# Fitting antibody loops to a mixed surface on CcdB

How can one antibody satisfy closely spaced positive and negative charges while also covering the hydrophobic surface beside them? That is the problem posed by this site on the bacterial toxin CcdB, since polar groups that give up water need new partners. The structures and binding effects described here may be plausible, but all are computed and none is measured.

The target sequence: MAQFNLYRNRNPRSQEDIPLLLDVQSELLDSLKTRMVIPLSRSQSLQGISRLTPKVTFDEIDYLLLTPQMAGISSRDLGEPVGSLAHLRGEIIAAIDLLITGI

The starting antibody Fv: VH: EVQLVESGGGLIQPGGSLRLSCSASEFTSGRPRATWVRQAPGKGLEWVSIITFFGYTHYADSVKGRFSISRDDSRNTLYLQMNSLRAEDTAVYYCARDTQGIAEWLGGPGFVIWGQGTMVTVSS VL: QSALTQPPSASGSPGQSVTISCTGTRSDIGEYNYVSWYQQHPGKAPKLIISEVSTRLSGVPARFSGSKSGNRASLTVSGLQTEDEADYYCSSYVGGGSQLVFGTGTKVTVL

This is the structural model for those sequences.
């Protein structure tokens, strides 16, 4: 598992609303049975884009990073990664920092 | 505890329209997944329609193009607009909701909250 | 689109075990662990008793258990009691999507 890997959400109760999950947990903590993930939604809502909830593009589709909806899930619920947002590390970390520290 | 109450059922002629409503007894936070399920007299459960957390809608093939699900979050109410009704649509119609998980997008264990049902009879 | 297949009936004497099968496809049961079971007494709304194959909801007696093997899910009622006489439905999601499917239903009779 690598930090900033993207996974398909395979949970049928939420996968249409939340197609992708972003792993934001450090690789140093790979032995934990849970992963901290941020959900990505396909939203055309104008109120969604901010430094807290930045727009990200993957496979030519725009998503919102729903940073305040971050949650721990079982590592078993993650399948094979479909990509990575490591190139957006700065924006992702800034959103998490804003959520947690206010800066 | 949340209770759901369906209304709007009744007797209607083939080709007619009805709008079913499903009201919650108290305010519920979030936008849990909601569904309509019907049961013809003496028959099993048949899924009709679902609306997801962000408002995506799906319909059973038997009702697609004739029925429309919608939700009014300000009134805490779910609707099913039924058009071009047929005799085979005769059933008790239940509304049901998922519960919310800790993160609203995770949802709950499934459809734990059900109404009592409202009878729709389509007959000449 | 197709309903999940259940036997139409099952019966047992008090204290015996009854198992109900629910057969679907790889895409609605085999690959996913989101099978649910509902109990419905006459004139009542369905009640969710098992979720995610085997997880009992709060207040559901331990004599109810669920399992899955391949494309087949099972509900077992061990130590059958008279109040367990009801109709039972399985459900899952079609192809891992948002659409639900129910089983054909099983009437359990306590002899």
């Amino acid at each position: 598992m690598a930090q900033f890997n993207l996974y398909r959400n395979r949970n049928p109760r939420s996968q249409e609303d939340i197609p992708l999950l972003l792993d934001v947990q450090s690789e140093l903590l790979d032995s934990l049975k849970t992963r901290m993930v941020i959900p990505l939604s396909r939203s055309q809502s104008l109120q969604g884009i901010s430094r807290l909830t930045p727009k990200v593009t993957f496979d030519e589709i725009d998503y919102l990073l729903l940073t305040p909806q971050m949650a721990g899930i079982s590592s078993r619920d993650l399948g094979e990664p479909v990509g990575s947002l490591a190139h957006l590390r700065g924006e992702i970390i800034a959103a998490i920092d804003l959520l947690i520290t206010g800066i | 505890e949340v209770q759901l109450v369906e209304s709007g059922g009744g007797l209607i002629q083939p080709g007619g329209s009805l709008r079913l409503s499903c009201s919650a007894s108290e305010f519920t936070s979030g936008r849990p997944r909601a569904t309509w399920v019907r049961q013809a007299p003496g028959k099993g459960l048949e899924w009709v329609s679902i609306i997801t957390f962000f408002g995506y809608t799906h319909y059973a093939d038997s009702v697609k193009g004739r029925f429309s699900i919608s939700r009014d979050d300000s009134r805490n109410t779910l609707y099913l607009q039924m058009n071009s009704l047929r005799a085979e649509d005769t059933a008790v119609y239940y509304c049901a909701r998922d519960t919310q998980g800790i993160a609203e997008w995770l949802g709950g264990p499934g459809f734990v909250i059900w109404g009592q049902g409202t009878m729709v009879t389509v007959s000449s | 689109q197709s309903a999940l297949t259940q036997p139409p009936s099952a019966s047992g004497s008090p204290g015996q075990s009854v198992t109900i099968s629910c057969t679907g496809t790889r895409s609605d049961i085999g690959e996913y662990n989101y099978v649910s079971w509902y109990q419905q007494h006459p004139g009542k709304a369905p009640k969710l008793i098992i979720s995610e194959v085997s997880t009992r909801l709060s207040g559901v007696p331990a004599r109810f258990s669920g399992s899955k093997s391949g494309n087949r899910a099972s509900l077992t009622v061990s130590g059958l009691q008279t109040e367990d006489e009801a109709d039972y439905y399985c459900s899952s999601y079609v192809g891992g999507g948002s659409q639900l499917v129910f089983g054909t239903g099983t009437k359990v009779t306590v002899l």

Numbering is sequential along each chain. Antibody residues are marked heavy or light, and unmarked residues belong to CcdB. Each mutant is made from, and compared with, the running best.

## CDR-H3 and the light chain

In heavy L106N/light Y93K, the original leucine grazes N11 and I73, and the tyrosine rests against P12 and R13. Introduce the pair and what you get is a steep decline in predicted binding. No reliable pose emerges. Lost nonpolar contact or a lysine near the positive R13 could be responsible.

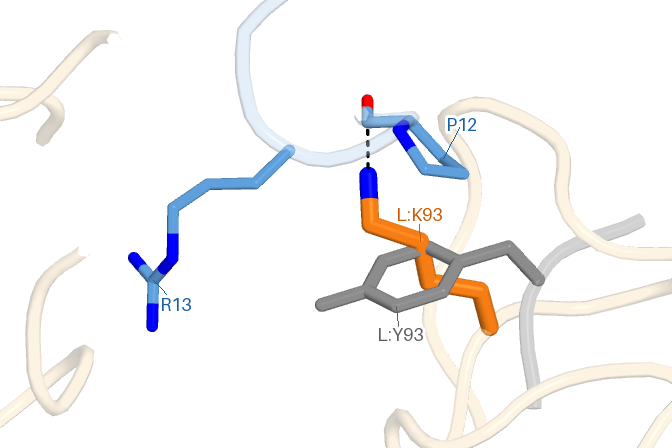
Light Y93K beside P12 and R13, with the old side chain gray, the new one orange and target residues blue. Here and below, any dashes link polar atoms that lie close in one sampled model; the discussion ignores those that don't recur across predictions.

Heavy E104S/light T55K replaces a glutamate that brushes Q69 and a threonine with no lasting target contact. This mutant is a keeper, predicted to bind better, and becomes the running best. Neither new residue holds the target steadily, but heavy L106 gains a backbone hydrogen bond to N11 and contact with I73. Heavy F53 settles against D17, while light Y34 leaves R13. The benefit may be indirect, and neither mutation can be credited alone.

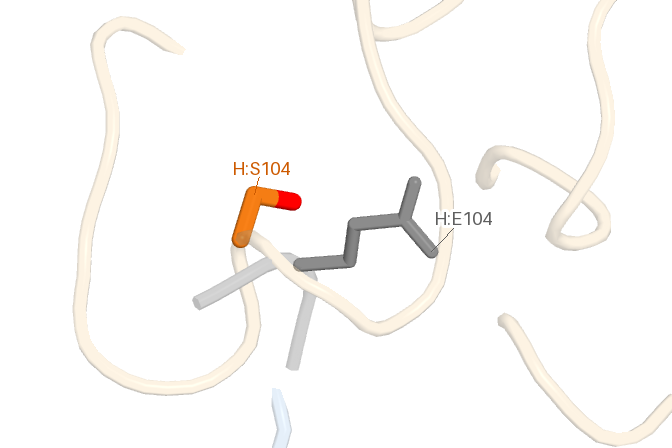
Heavy E104S, with no target residue close enough to draw.

Light Y32W/Y93W enlarges two rings that both lie against P12. Swapping in the tryptophans leaves a weaker predicted binder. Both still meet P12, and light W93 adds R13, so the contacts do not explain the loss.

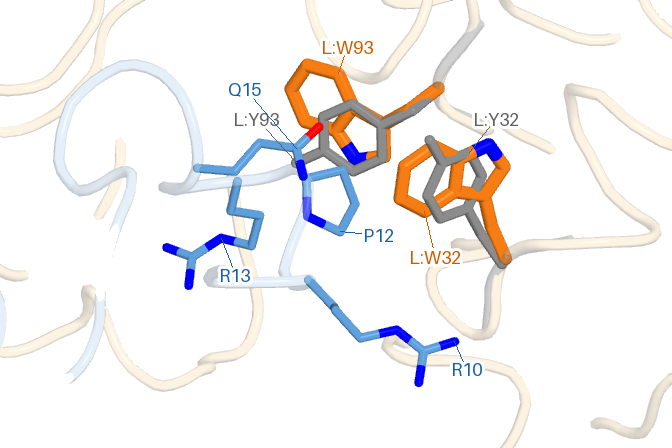
Light Y32W/Y93W with R10, P12, R13 and Q15.

## CDR-H2 and the neighboring loops

Heavy F54H/W105I changes two aromatics. The phenylalanine touches D17, S41, L46 and L66. The tryptophan covers I18, L21, V37 and P39 and hydrogen-bonds to the Q69 backbone. Introducing the pair lowers predicted binding. Histidine keeps D17 and L46, while isoleucine reaches only S14 and I18. The smaller side chains probably leave hydrophobic surface uncovered.

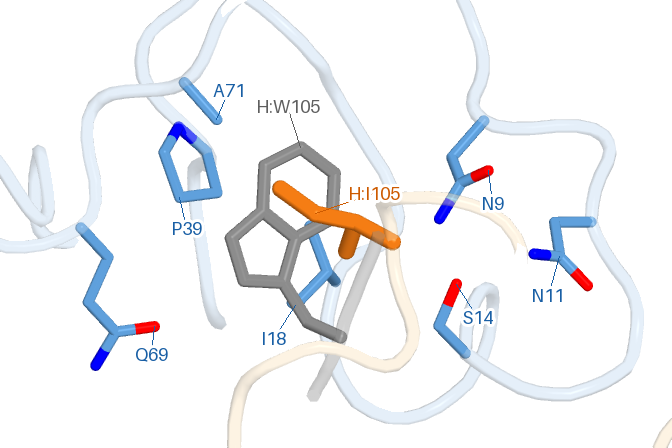
Heavy W105I with nearby residues including S14, I18, P39 and Q69.

In heavy T52V/I102T, the original threonine hydrogen-bonds to D17 and the isoleucine leans on I18. Make these mutations and predicted binding falls sharply, with no dependable pose. Valine resembles threonine in shape but lacks its hydroxyl, so D17 may lose a partner. Weaker packing on I18 could also contribute.

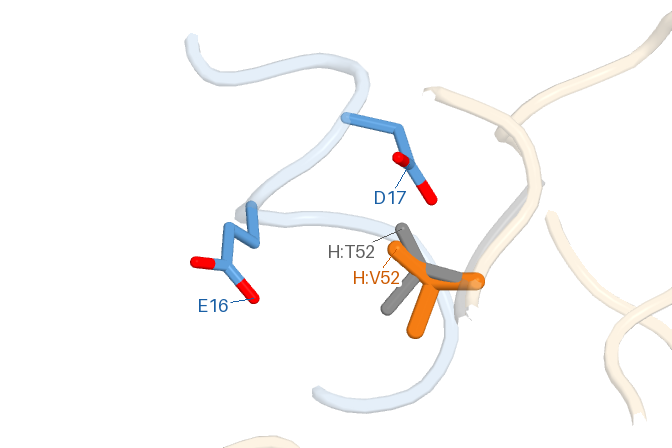
Heavy T52V laid onto the earlier design's pose, beside E16 and D17.

Heavy F53N/P109Y replaces a ring lying across R13, S14 and D17, and a proline without steady target contact. This mutant is dropped, as it is predicted to bind worse. Asparagine keeps only the backbone bond to D17. Heavy Y109 bonds to R13 through its backbone, heavy F54 gains I18 and heavy Y56 bonds to S45. These additions apparently cannot repay the loss of the ring or of proline's rigidity.

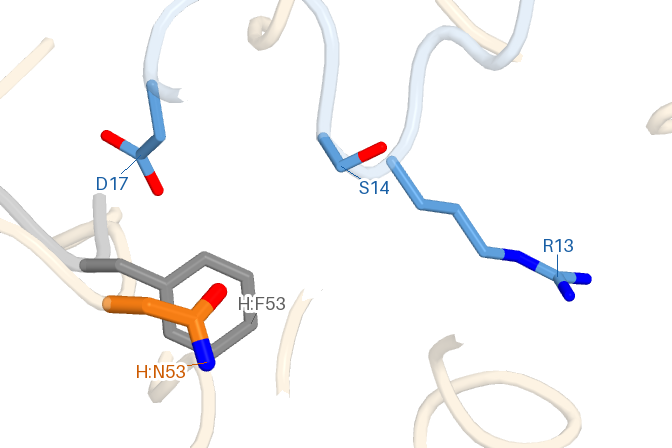
Heavy F53N with R13, S14 and D17.

Heavy T52A/light S98E removes the hydroxyl bonded to D17 and changes a serine that skims E16. The swap leaves a far weaker predicted binder, with no trustworthy pose. An unpartnered D17 and repulsion between the new glutamate and E16 are both plausible causes.

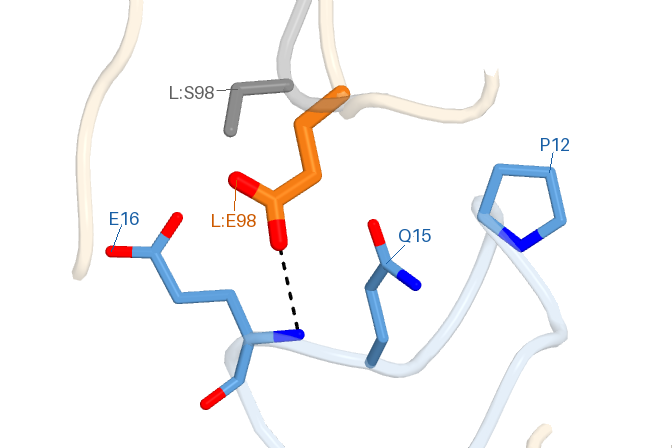
Light S98E with P12, Q15 and E16.

In heavy F54W/L106K, the original phenylalanine spans D17, S41, L46 and L66, and the leucine meets I73. Introducing the pair reduces modelled binding. Tryptophan hydrogen-bonds to S41 and touches S45 but loses both target leucines. Lysine trades I73 for a bond to the G72 backbone. Hydrogen bonds, which must compete with water, seem a poor exchange for hydrophobic contact here.

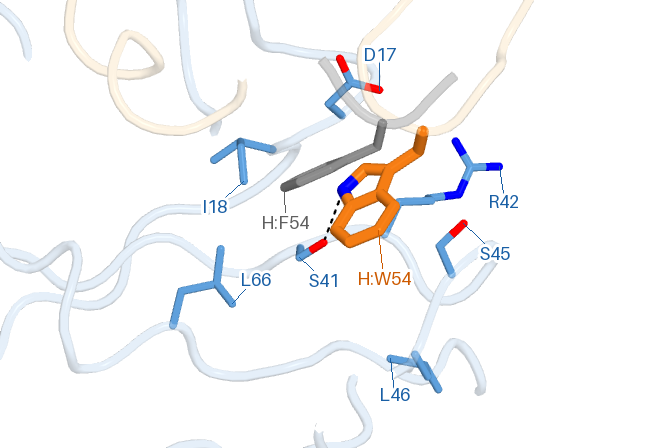
Heavy F54W with nearby residues including D17, S41, S45, L46 and L66.

## The rim near Q15 and Q69

Heavy A103E/light G96N alters residues that only graze Q69 and Q15, respectively. Introduce them and you get an improvement in predicted binding, so both join heavy E104S/light T55K in the running best. The new residues graze the same partners, which leaves the gain unexplained by their contacts.

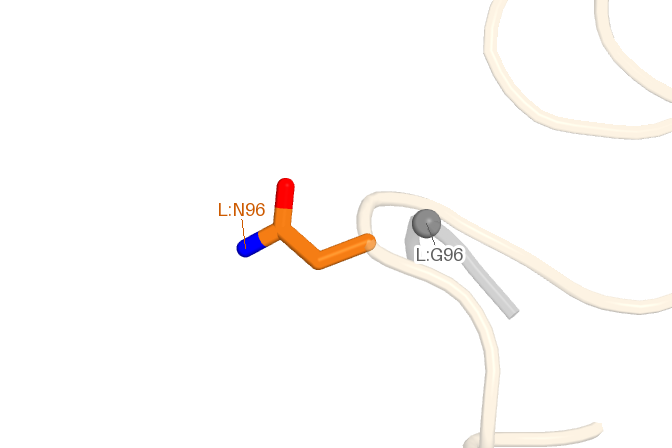
Light G96N, with no target residue close enough to draw.

## The heavy chain around R13 and D17

Heavy T52Y/F54S replaces the threonine bonded to D17 and the ring now touching D17, S41, S43, L46 and L66. This mutant is dropped, with far worse predicted binding. Tyrosine lies against E16 and D17 without threonine's hydrogen bond. Serine bonds to D17 but gives up the packing, and heavy F53 loses R13 and S14. Moving the bulk along the loop probably spoils its fit.

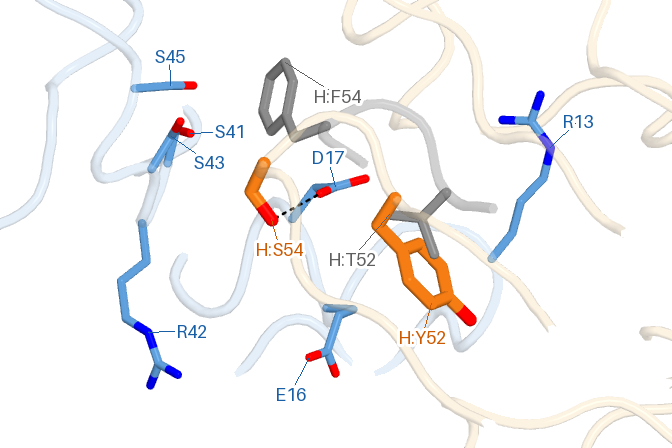
Heavy T52Y/F54S with nearby residues including R13, E16, D17 and S41.

Heavy G108T/G110V adds side chains to two glycines in marginal contact with R13. Swapping them in is expected to weaken binding. Threonine still just brushes R13, and valine holds nothing steadily. Heavy P109 gains R13 while light Y34 loses N11. Branched residues may restrict a backbone shape that glycine allows.

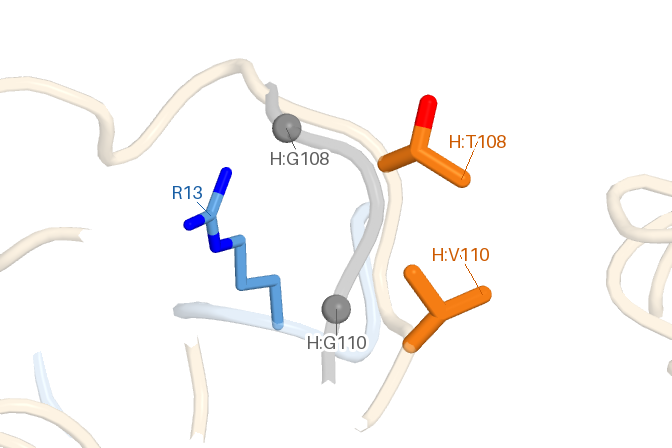
Heavy G108T/G110V beside R13.

In heavy S104T/W105N, the serine being replaced now hydrogen-bonds to R13. The tryptophan covers L21, V37, P39 and A71 and bonds to the Q69 backbone. Introducing the pair greatly lowers predicted binding. Threonine merely grazes Q69, asparagine offers only a hydrogen bond to Q69, and heavy F53 loses its packing. Removing the large ring is a likely cause, consistent with the mutant carrying heavy W105I, though the lost R13 bonds may matter too.

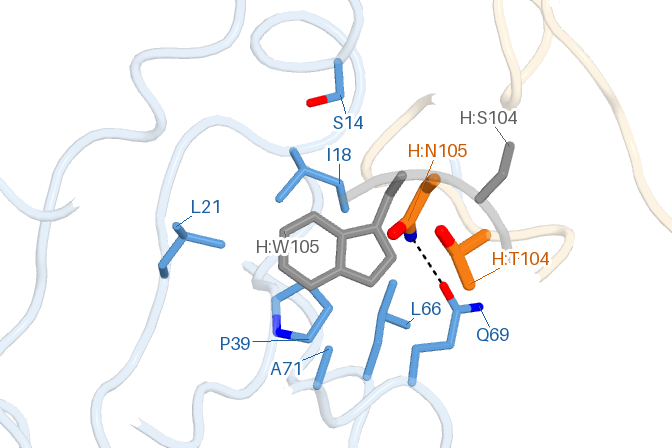
Heavy S104T/W105N with nearby residues including L21, P39, Q69 and A71.

Heavy R33L/G110D changes an arginine pressed against the like-charged R13 and a glycine at the edge of that residue. Make both mutations and you get essentially no shift in predicted binding, so the running best stands. Leucine keeps the R13 contact, aspartate forms a salt bridge to it, and the heavy G108 and P109 backbones bond to it too. The cost of stripping water from the charges, or of losing glycine's flexibility, may cancel the benefit.

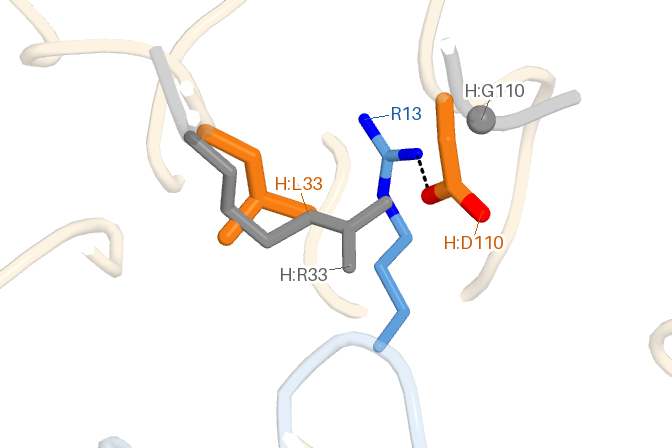
Heavy R33L/G110D beside R13.

Heavy F54I/Y56E replaces the ring that reaches L46 and L66, and a tyrosine lying over E16 and D17. The swap leaves a much weaker predicted binder. Isoleucine touches D17, R42 and S43 but neither leucine. Glutamate forms a salt bridge with R42, yet sits against the negative E16. Lost packing and repulsion probably outweigh the new ion pair.

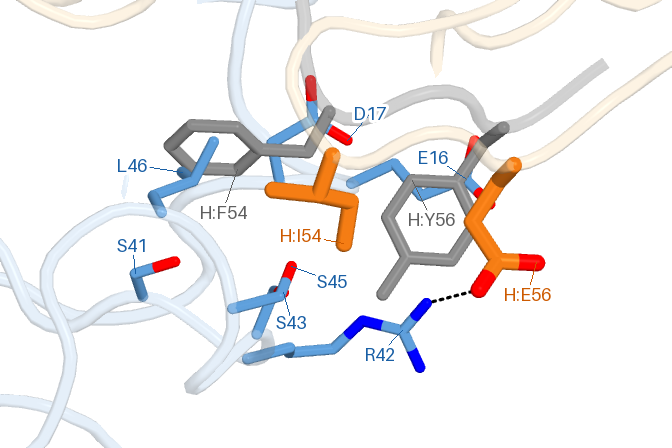
Heavy F54I/Y56E with nearby residues including E16, D17, R42 and L46.

In heavy R31S/T52Q, the original arginine hydrogen-bonds to S45 and the threonine to D17. Introducing the pair sharply lowers computed binding. Serine has no stable partner, and glutamine bonds to E16 instead of D17. Heavy F53 loses R13 and S14, and heavy L106 loses I73. Polarity alone seems insufficient at heavy position 52, although the lost S45 bond could share the blame.

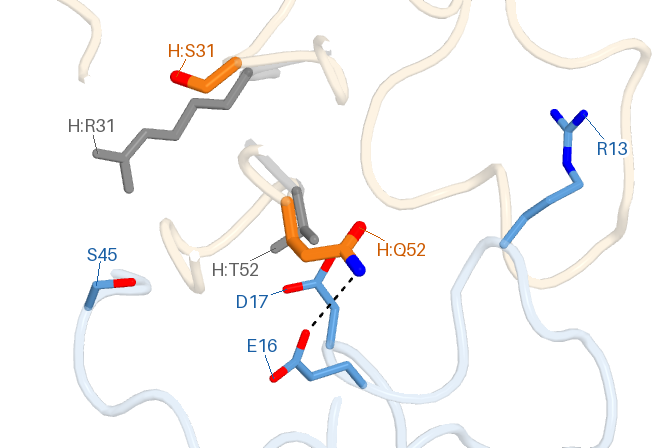
Heavy R31S/T52Q with R13, E16, D17 and S45.

## The whole interface

The best design overall carries heavy A103E/E104S and light T55K/G96N. It is predicted to bind far better than the start, with a confidently modelled interface.

Its sequence: VH: EVQLVESGGGLIQPGGSLRLSCSASEFTSGRPRATWVRQAPGKGLEWVSIITFFGYTHYADSVKGRFSISRDDSRNTLYLQMNSLRAEDTAVYYCARDTQGIESWLGGPGFVIWGQGTMVTVSS VL: QSALTQPPSASGSPGQSVTISCTGTRSDIGEYNYVSWYQQHPGKAPKLIISEVSKRLSGVPARFSGSKSGNRASLTVSGLQTEDEADYYCSSYVGNGSQLVFGTGTKVTVL

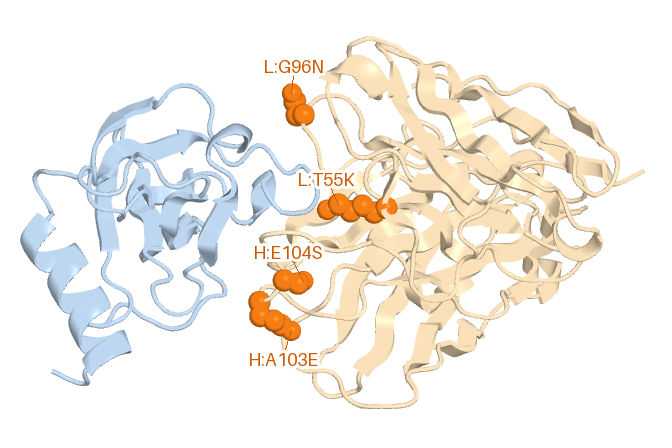
The final complex, with CcdB pale blue, the antibody pale orange and side chains that differ from the start as orange spheres.

Because every mutant pairs two mutations, preferences at single positions are inferences. The predictions favor a small hydroxyl side chain at heavy T52 to meet D17, since every mutant replacing it fares far worse. They favor tryptophan at heavy 105 over L21, V37 and P39, phenylalanine at heavy 54 against L46 and L66, and leucine at heavy 106 beside I73. Heavy F53 and Y56 and light Y32 and Y93 supply rings along the stretch from P12 to D17.

The predicted gains come from polar or charged replacements at the periphery, where the original residues have little or no target contact. The predictions disfavor resizing the central aromatics, trading hydrophobic packing for hydrogen bonds, placing acids beside E16, and putting branched residues at heavy 108 and 110 together.